An arginine stands out on the bacterial Killer protein, its long, positively charged side chain set in a helix beside methionine, leucine and alanines. Let's see what a nanobody needs in order to suit such a surface.

Here is our target: MIKSLKHKGLEEFFNSGSTRGIQAAHANKLRMQLAALDTATVIEDMNIPGYRLHPLKGDRKGLWSITVNGNWRVTFEFTDGNVYIVNYEDYH

And here is the starting nanobody: QLQLVESGGGLVQAGGSMRLSCAASGSIYISIMGWHRQAPGKQRELVAAIFNDEIIIDDSVKGRFTISRDNTKNTVYLQMNSLKVEDTAVYYCARLKILSMEAAYWGQGTQVTVSS

This is the structural model for those sequences.
Amino acid sequence: MIKSLKHKGLEEFFNSGSTRGIQAAHANKLRMQLAALDTATVIEDMNIPGYRLHPLKGDRKGLWSITVNGNWRVTFEFTDGNVYIVNYEDYH
Amino acid sequence: QLQLVESGGGLVQAGGSMRLSCAASGSIYISIMGWHRQAPGKQRELVAAIFNDEIIIDDSVKGRFTISRDNTKNTVYLQMNSLKVEDTAVYYCARLKILSMEAAYWGQGTQVTVSS
């Protein structure tokens, strides 16, 4: 279950469906990714084809990443069946 | 934790109608929501599911049951028409996993009893 989001536009989208703070072209993919995150009970539930689930390293150790499209990622912490600090970021 | 609370169950005569409601404690906008039922001595089975504009209805209730949602009230509905005695079960609201359609979270259930 998603317990917190970092990105304000993504949080607004999660709560209301408003796309004002996200790219409209990502809306369908983000909706599916948020649905998966909100229902994940183990991290392996996020190992969905095309998501490219992987842990982050170094200064971002403890976070996971999935691919939205192009350089865009959703990153999150997964602990005891809950998802925290969900972010939506352009990865250069 | 998301809480799901079913209501609207009870006793109804065969051929009658009943509407079940499932109130969620949080937003259901991005959720896959479903209704399951468990008849006495049987396994819990999916009756209907809704995600976005997509609806799945089990063949046994197709044409009789309809699933809908109101995102502003965080509520999912199951409209049951032309009820039969074999529809007697405990009905559960659930939040479903996106690919497997397995329940991630369950409500407490509401009893529906159809008398002849």
């Amino acid at each position: 279950m998603i317990k917190s989001l970092k990105h304000k536009g993504l949080e607004e989208f999660f709560n209301s469906g408003s796309t004002r703070g996200i790219q409209a072209a990502h809306a369908n993919k983000l909706r599916m990714q948020l649905a998966a995150l909100d229902t994940a009970t183990v991290i392996e539930d996020m190992n969905i084809p095309g998501y490219r689930l992987h842990p982050l390293k170094g200064d971002r150790k403890g976070l996971w990443s999935i691919t939205v499209n192009g350089n865009w990622r959703v990153t999150f912490e997964f602990t005891d069946g809950n998802v925290y600090i969900v972010n939506y970021e352009d990865y250069h | 934790q998301l809480q799901l609370v079913e209501s609207g169950g009870g006793l109804v005569q065969a051929g009658g109608s009943m509407r079940l409601s499932c109130a969620a404690s949080g937003s259901i906008y991005i959720s896959i929501m479903g209704w399951h039922r468990q008849a006495p001595g049987k396994q819990r089975e999916l009756v209907a599911a809704i995600f976005n504009d997509e609806i799945i209805i089990d063949d046994s209730v197709k044409g009789r049951f309809t699933i809908s949602r109101d995102n502003t009230k965080n509520t999912v509905y199951l409209q049951m028409n032309s009820l039969k005695v074999e529809d007697t079960a405990v009905y559960y609201c659930a939040r479903l996993k996106i690919l497997s359609m397995e329940a991630a979270y369950w409500g407490q259930g509401t009893q529906v009893t159809v008398s002849s």

Every structure and outcome here is computed rather than measured, each effect coming from a comparison of predicted interfaces. Numbering runs sequentially along each chain, with no antibody scheme. Each mutant is built on and compared with the reference, our best nanobody so far.

## Positions 27 and 31

We begin in the binder's CDR1 loop with Ser27 to Tyr and Ser31 to Lys, which together are predicted to impair binding. Neither the start nor this mutant can be placed reliably on the target, so we have no contacts to interpret.

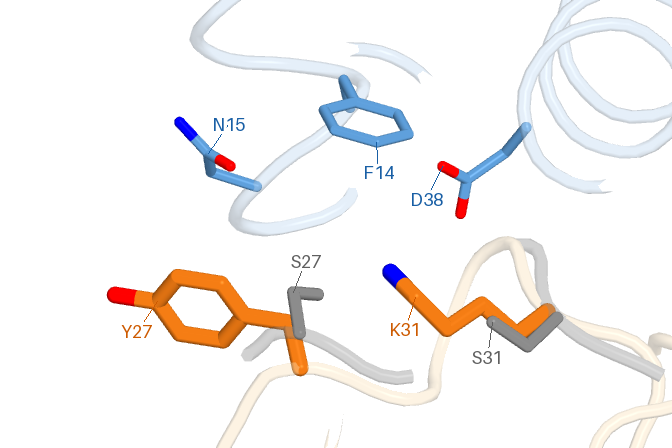
Ser27 to Tyr and Ser31 to Lys, with old side chains gray, new ones orange, and target Phe14, Asn15 and Asp38 blue. Throughout, dashed lines are the polar contacts of just the one model drawn; the text counts only contacts that most of the models share.

## Positions 95 and 98

In CDR3, Arg95 to Lys with Ile98 to Asp gives a poorer predicted binder. One positive charge is retained and a negative one added, but the binding geometry remains uncertain.

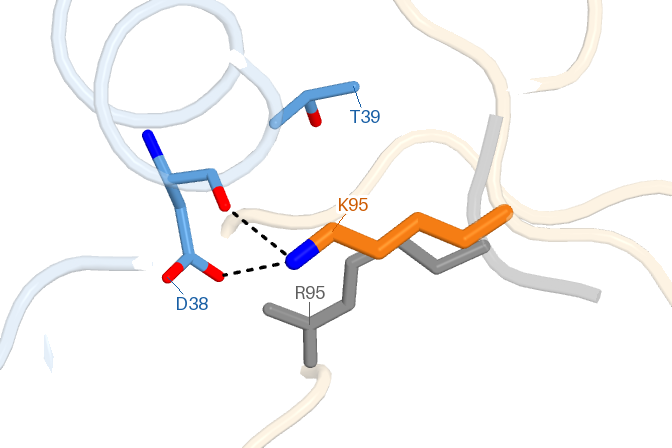
Arg95 to Lys, with target Asp38 and Thr39.

## Positions 97 and 98

Lys97 to Ser with Ile98 to Asn is predicted to impair binding. CDR3 gives up a charge and a hydrophobic side chain, and we cannot tell which matters.

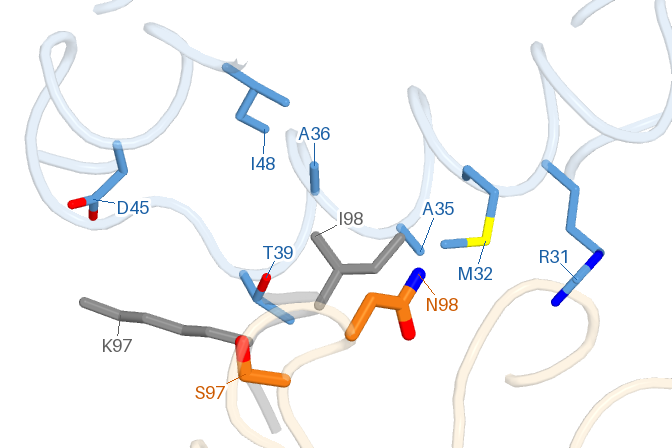
Lys97 to Ser and Ile98 to Asn, with target residues including Met32, Thr39 and Asp45.

## Positions 29 and 52

Tyr29 to Phe in CDR1 with Asn52 to Asp in CDR2 leaves predicted binding about the same. The nanobody's placement stays unresolved, and we keep the start.

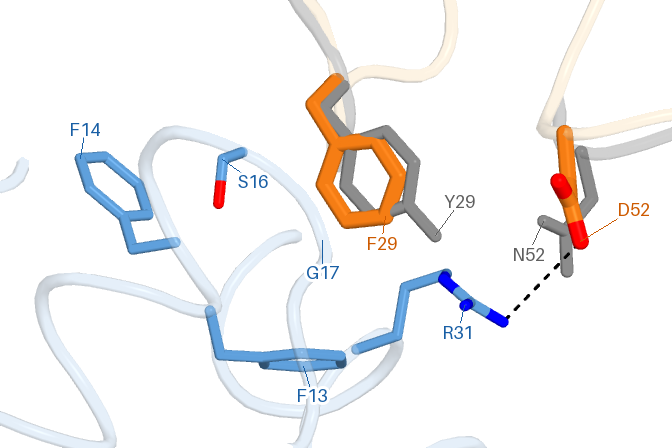
Tyr29 to Phe and Asn52 to Asp, with target residues including Phe13 and Arg31.

## Positions 30 and 98

Combine Ile30 to Arg with Ile98 to Tyr, and we get a poorer predicted binder. Both replacements are larger and more polar, though no dependable structure links that to the result.

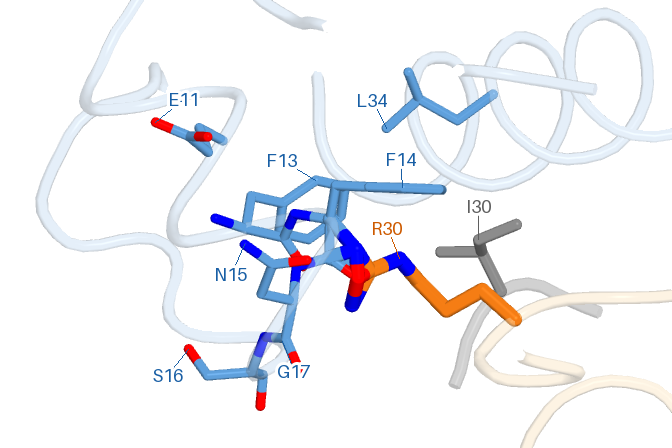
Ile30 to Arg, with target residues including Glu11, Phe14 and Leu34.

## Positions 27 and 29

Ser27 to Phe with Tyr29 to Glu is predicted to impair binding. This relocates an aromatic ring within CDR1 and adds a charge, again without trustworthy contacts.

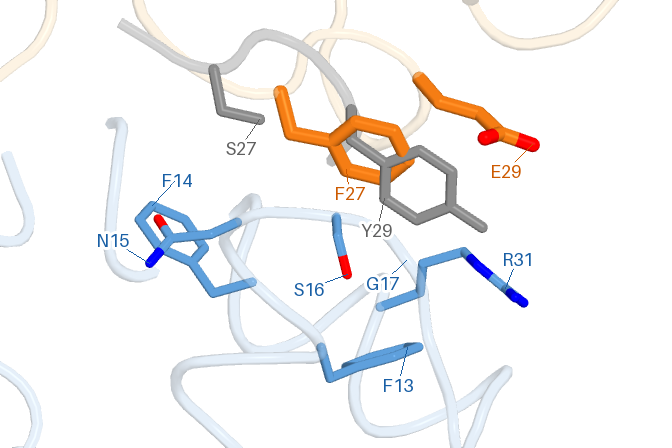
Ser27 to Phe and Tyr29 to Glu, with target Phe13 through Gly17 and Arg31.

## Positions 51 and 105

Phe51 to Ser in CDR2 with Tyr105 to Phe in CDR3 makes little difference to predicted binding. We do glimpse an interface: Phe105 rests against target Met1, while Ser51 finds no consistent partner. Neither mutation is kept.

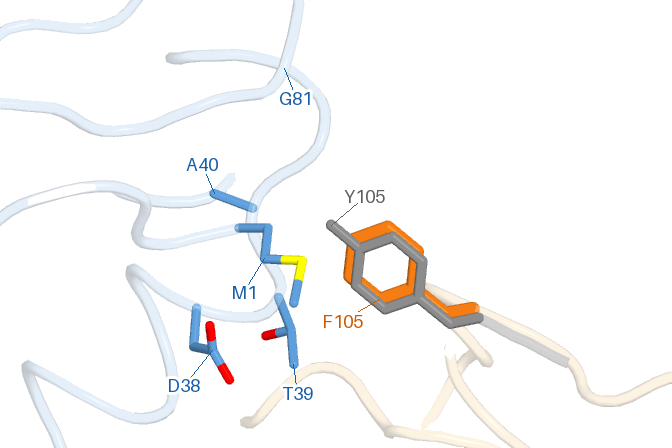
Tyr105 to Phe, with target residues including Met1 and Thr39.

## Positions 30 and 105

Ile30 to Trp with Tyr105 to Met yields a poorer predicted binder. Tryptophan's bulk may be unwelcome, but with two mutations and an uncertain complex, that is a guess.

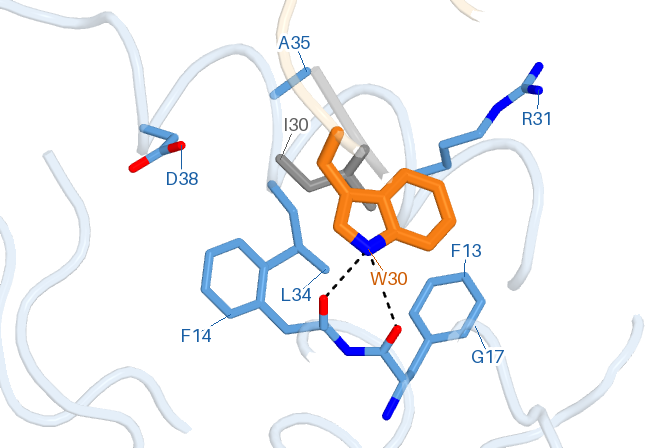
Ile30 to Trp, with target residues including Phe14, Arg31 and Leu34.

## Positions 96 and 105

Leu96 to Phe with Tyr105 to Phe is predicted to impair binding. Phe105 also appears in a neutral pair, so suspicion falls on Phe96, although no contacts confirm it.

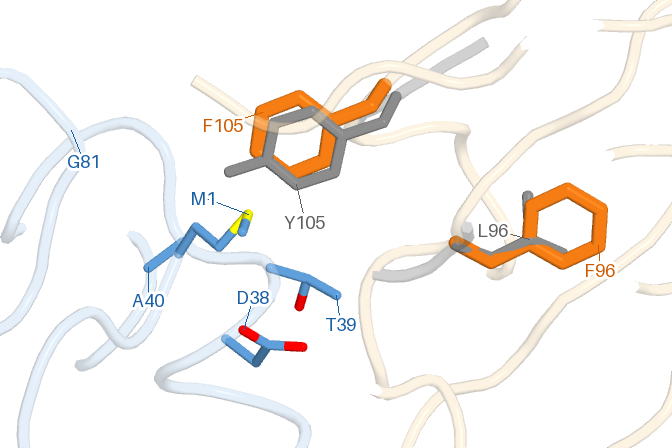
Leu96 to Phe and Tyr105 to Phe, with target residues including Met1, Asp38 and Thr39.

## Positions 29 and 30

With Tyr29 to Phe and Ile30 to Ser, predicted binding is essentially unchanged. A small polar residue at 30 does not settle the complex in this pairing, and the start remains our reference.

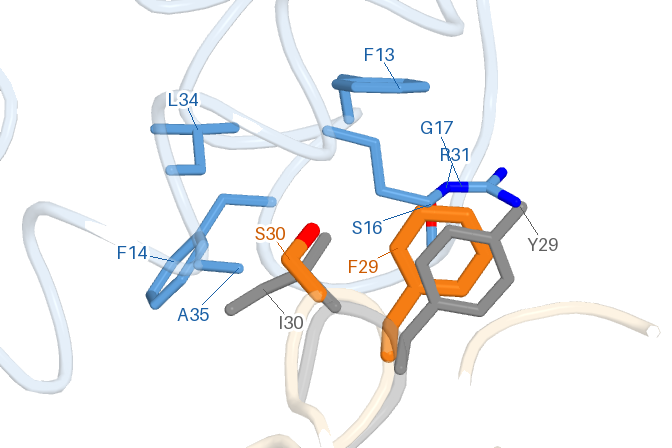
Tyr29 to Phe and Ile30 to Ser, with target residues including Phe13, Phe14 and Arg31.

## Positions 30 and 52

Ile30 to Val with Asn52 to Asp is predicted to improve binding, and both enter the reference. The nanobody now adopts a well-defined position. Val30 nestles against target Phe14, Arg31 and Leu34, while Asp52 lies against that same arginine and forms a salt bridge with it.

Notice that arginine offers both a hydrocarbon stem for packing and a charged tip for pairing. Asp52 brings no gain alongside Phe29, so the benefit may come from valine or from the combination.

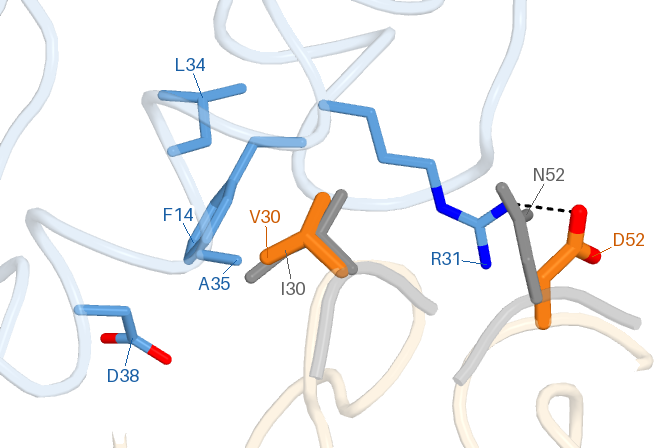
Ile30 to Val and Asn52 to Asp, with target residues including Phe14, Arg31 and Leu34.

## Positions 95 and 98 again

Arg95 to Leu with Ile98 to Val gives a better predicted binder, and we carry both forward. Position 95 loses its salt bridge to target Asp38 but still touches Thr39. Val98 keeps isoleucine's contacts with target Met32 and Ala36 and adds Ala35. Meanwhile, binder Tyr105 loses a hydrogen bond to the backbone of target Met1.

Closer nonpolar packing along the helix plausibly outweighs these polar losses, though we cannot credit either mutation alone.

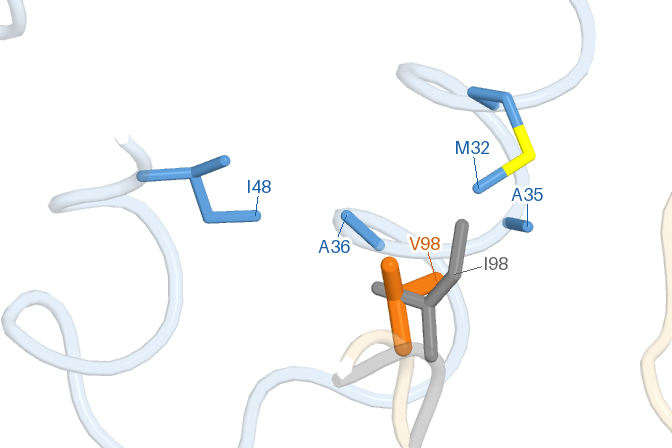
Ile98 to Val, with target Met32, Ala35, Ala36 and Ile48.

## Position 32

Ile32 to Leu, alone in CDR1, is predicted to improve binding and joins the reference. Neither side chain consistently reaches the target. Instead, binder Phe51 gains contact with target Ala35, while binder Tyr29 loses its packing against target Phe13 and Arg31 and its hydrogen bond to the latter. The effect seems indirect, perhaps a shift in how the loops sit.

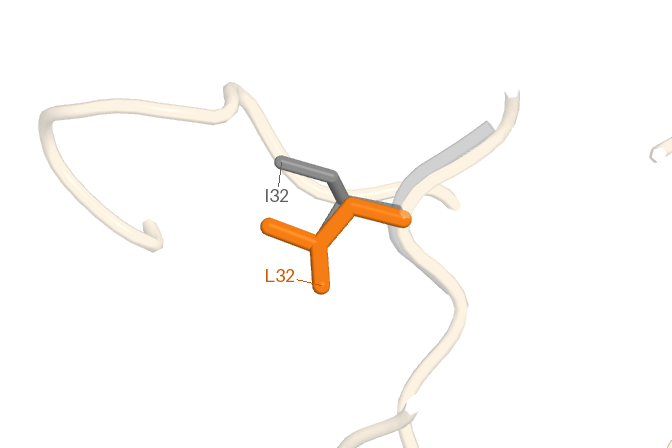
Ile32 to Leu, with no target residue near enough to show.

## Positions 29 and 99

Tyr29 to Phe with Leu99 to Asn makes a far poorer predicted binder, so the reference stands. Tyr29 lies along target Asn15, Ser16 and Gly17 and hydrogen bonds to the Ser16 backbone. Phe29 loses that bond and the Asn15 contact, picking up Phe13 and Arg31.

Asn99, like leucine, touches target Ile48, arguably a poor partner for a polar amide. Binder Val98 also loses target Met32, although binder Lys97 gains a hydrogen bond to target Thr41. Either mutation could be responsible.

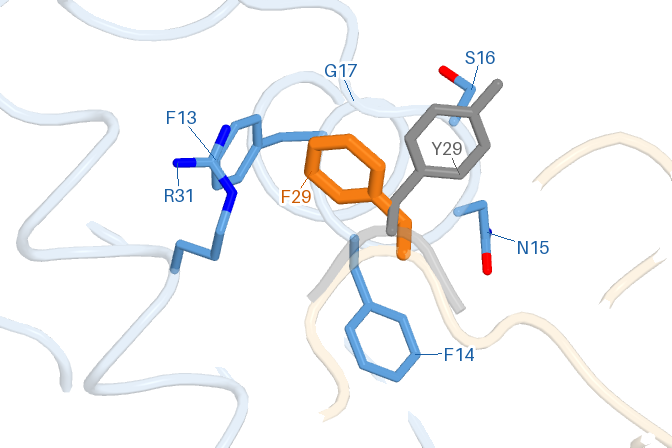
Tyr29 to Phe, with target Phe13 through Gly17 and Arg31.

## Positions 53 and 99

Asp53 to Thr with Leu99 to Glu is predicted to improve binding, and we keep both. Position 53, in CDR2, has no lasting target contact before or after. Glu99 gives up leucine's contact with target Ile48 and only grazes Ala36 and Asp45, while binder Val98 picks up target Ala36 again. These small shifts do not really explain the gain.

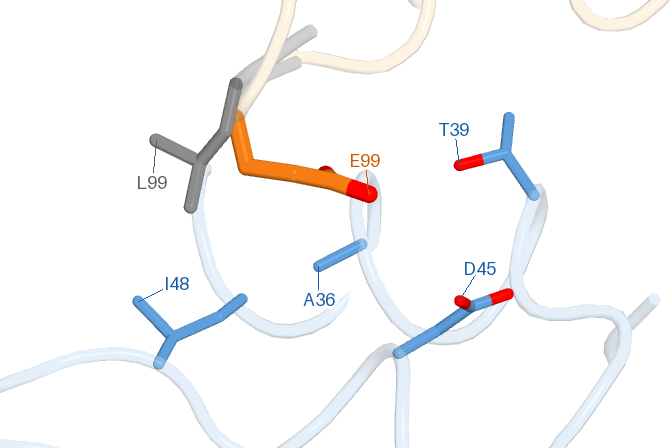
Leu99 to Glu, with target Ala36, Thr39, Asp45 and Ile48.

## Position 30

Val30 to Phe is predicted to impair binding severely, and is dropped. Valine fits among target Phe14, Arg31 and Leu34, whereas with phenylalanine the nanobody can no longer be placed reliably. The space probably cannot take a ring, consistent with the mutants carrying bulky arginine or tryptophan here.

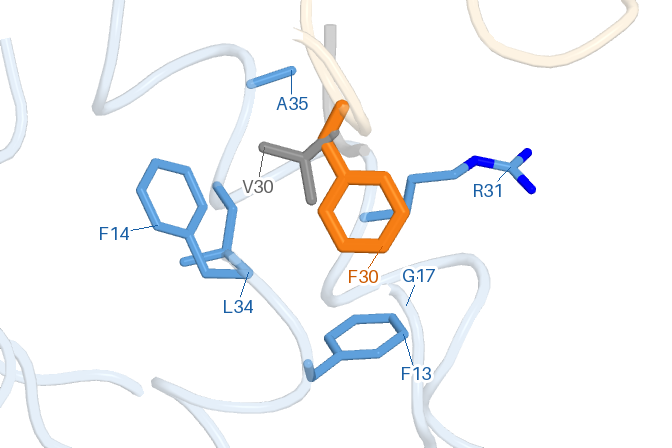
Val30 to Phe, with target residues including Phe14, Arg31 and Leu34.

## Positions 29 and 99 again

Tyr29 to Phe with Glu99 to Asn gives a much poorer predicted binder, leaving the reference unchanged. Phe29 retains target Ser16 and Gly17 but loses Asn15, and Asn99 settles against target Ile48.

Here the reference's Tyr29 shows no hydrogen bond to Ser16, so losing that bond cannot explain both setbacks with Phe29 and Asn99. Nor can we separate those two residues' effects.

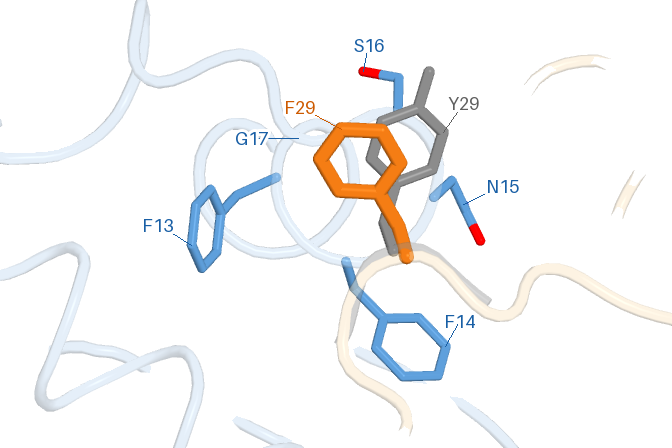
Tyr29 to Phe, with target Phe13 through Gly17.

## What the target asks for

Our best design carries Val30, Leu32, Asp52, Thr53, Leu95, Val98 and Glu99. It is a far better predicted binder than the start, with a confidently modelled interface.

Here is its sequence: QLQLVESGGGLVQAGGSMRLSCAASGSIYVSLMGWHRQAPGKQRELVAAIFDTEIIIDDSVKGRFTISRDNTKNTVYLQMNSLKVEDTAVYYCALLKVESMEAAYWGQGTQVTVSS

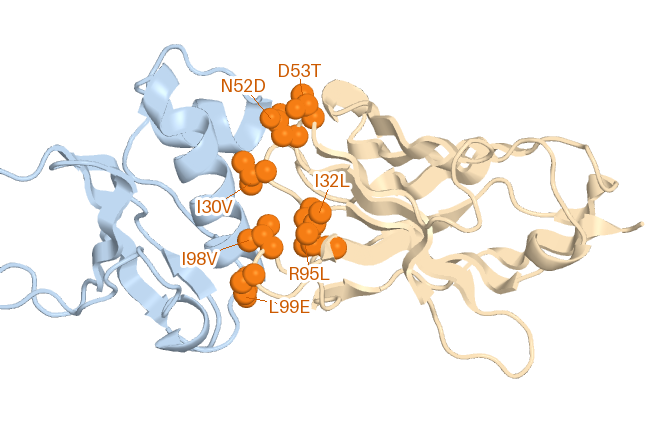
The final complex, with the target pale blue, the binder pale orange, and side chains that differ from the start as orange spheres.

The predictions favor surrounding target Arg31 with a compact hydrophobic residue at binder position 30, a carboxylate at 52 and the ring of Phe51. Along the target's helix, they favor modest aliphatic side chains: Val98 against Met32, Ala35 and Ala36, and Leu95 against Thr39. Leucine is preferred at binder position 32, apparently for indirect support.

Retained binder residues complete the interface. Lys97 pairs with target Asp45 and hydrogen bonds to the Thr39 backbone, Ser27 bonds to the backbone of target Phe14 and Asn15, Tyr29 covers target Asn15 through Gly17, and Leu2 and Tyr105 meet target Met1.

Above all, the predictions argue against bulk at binder position 30, and against combining Phe29 with Asn99.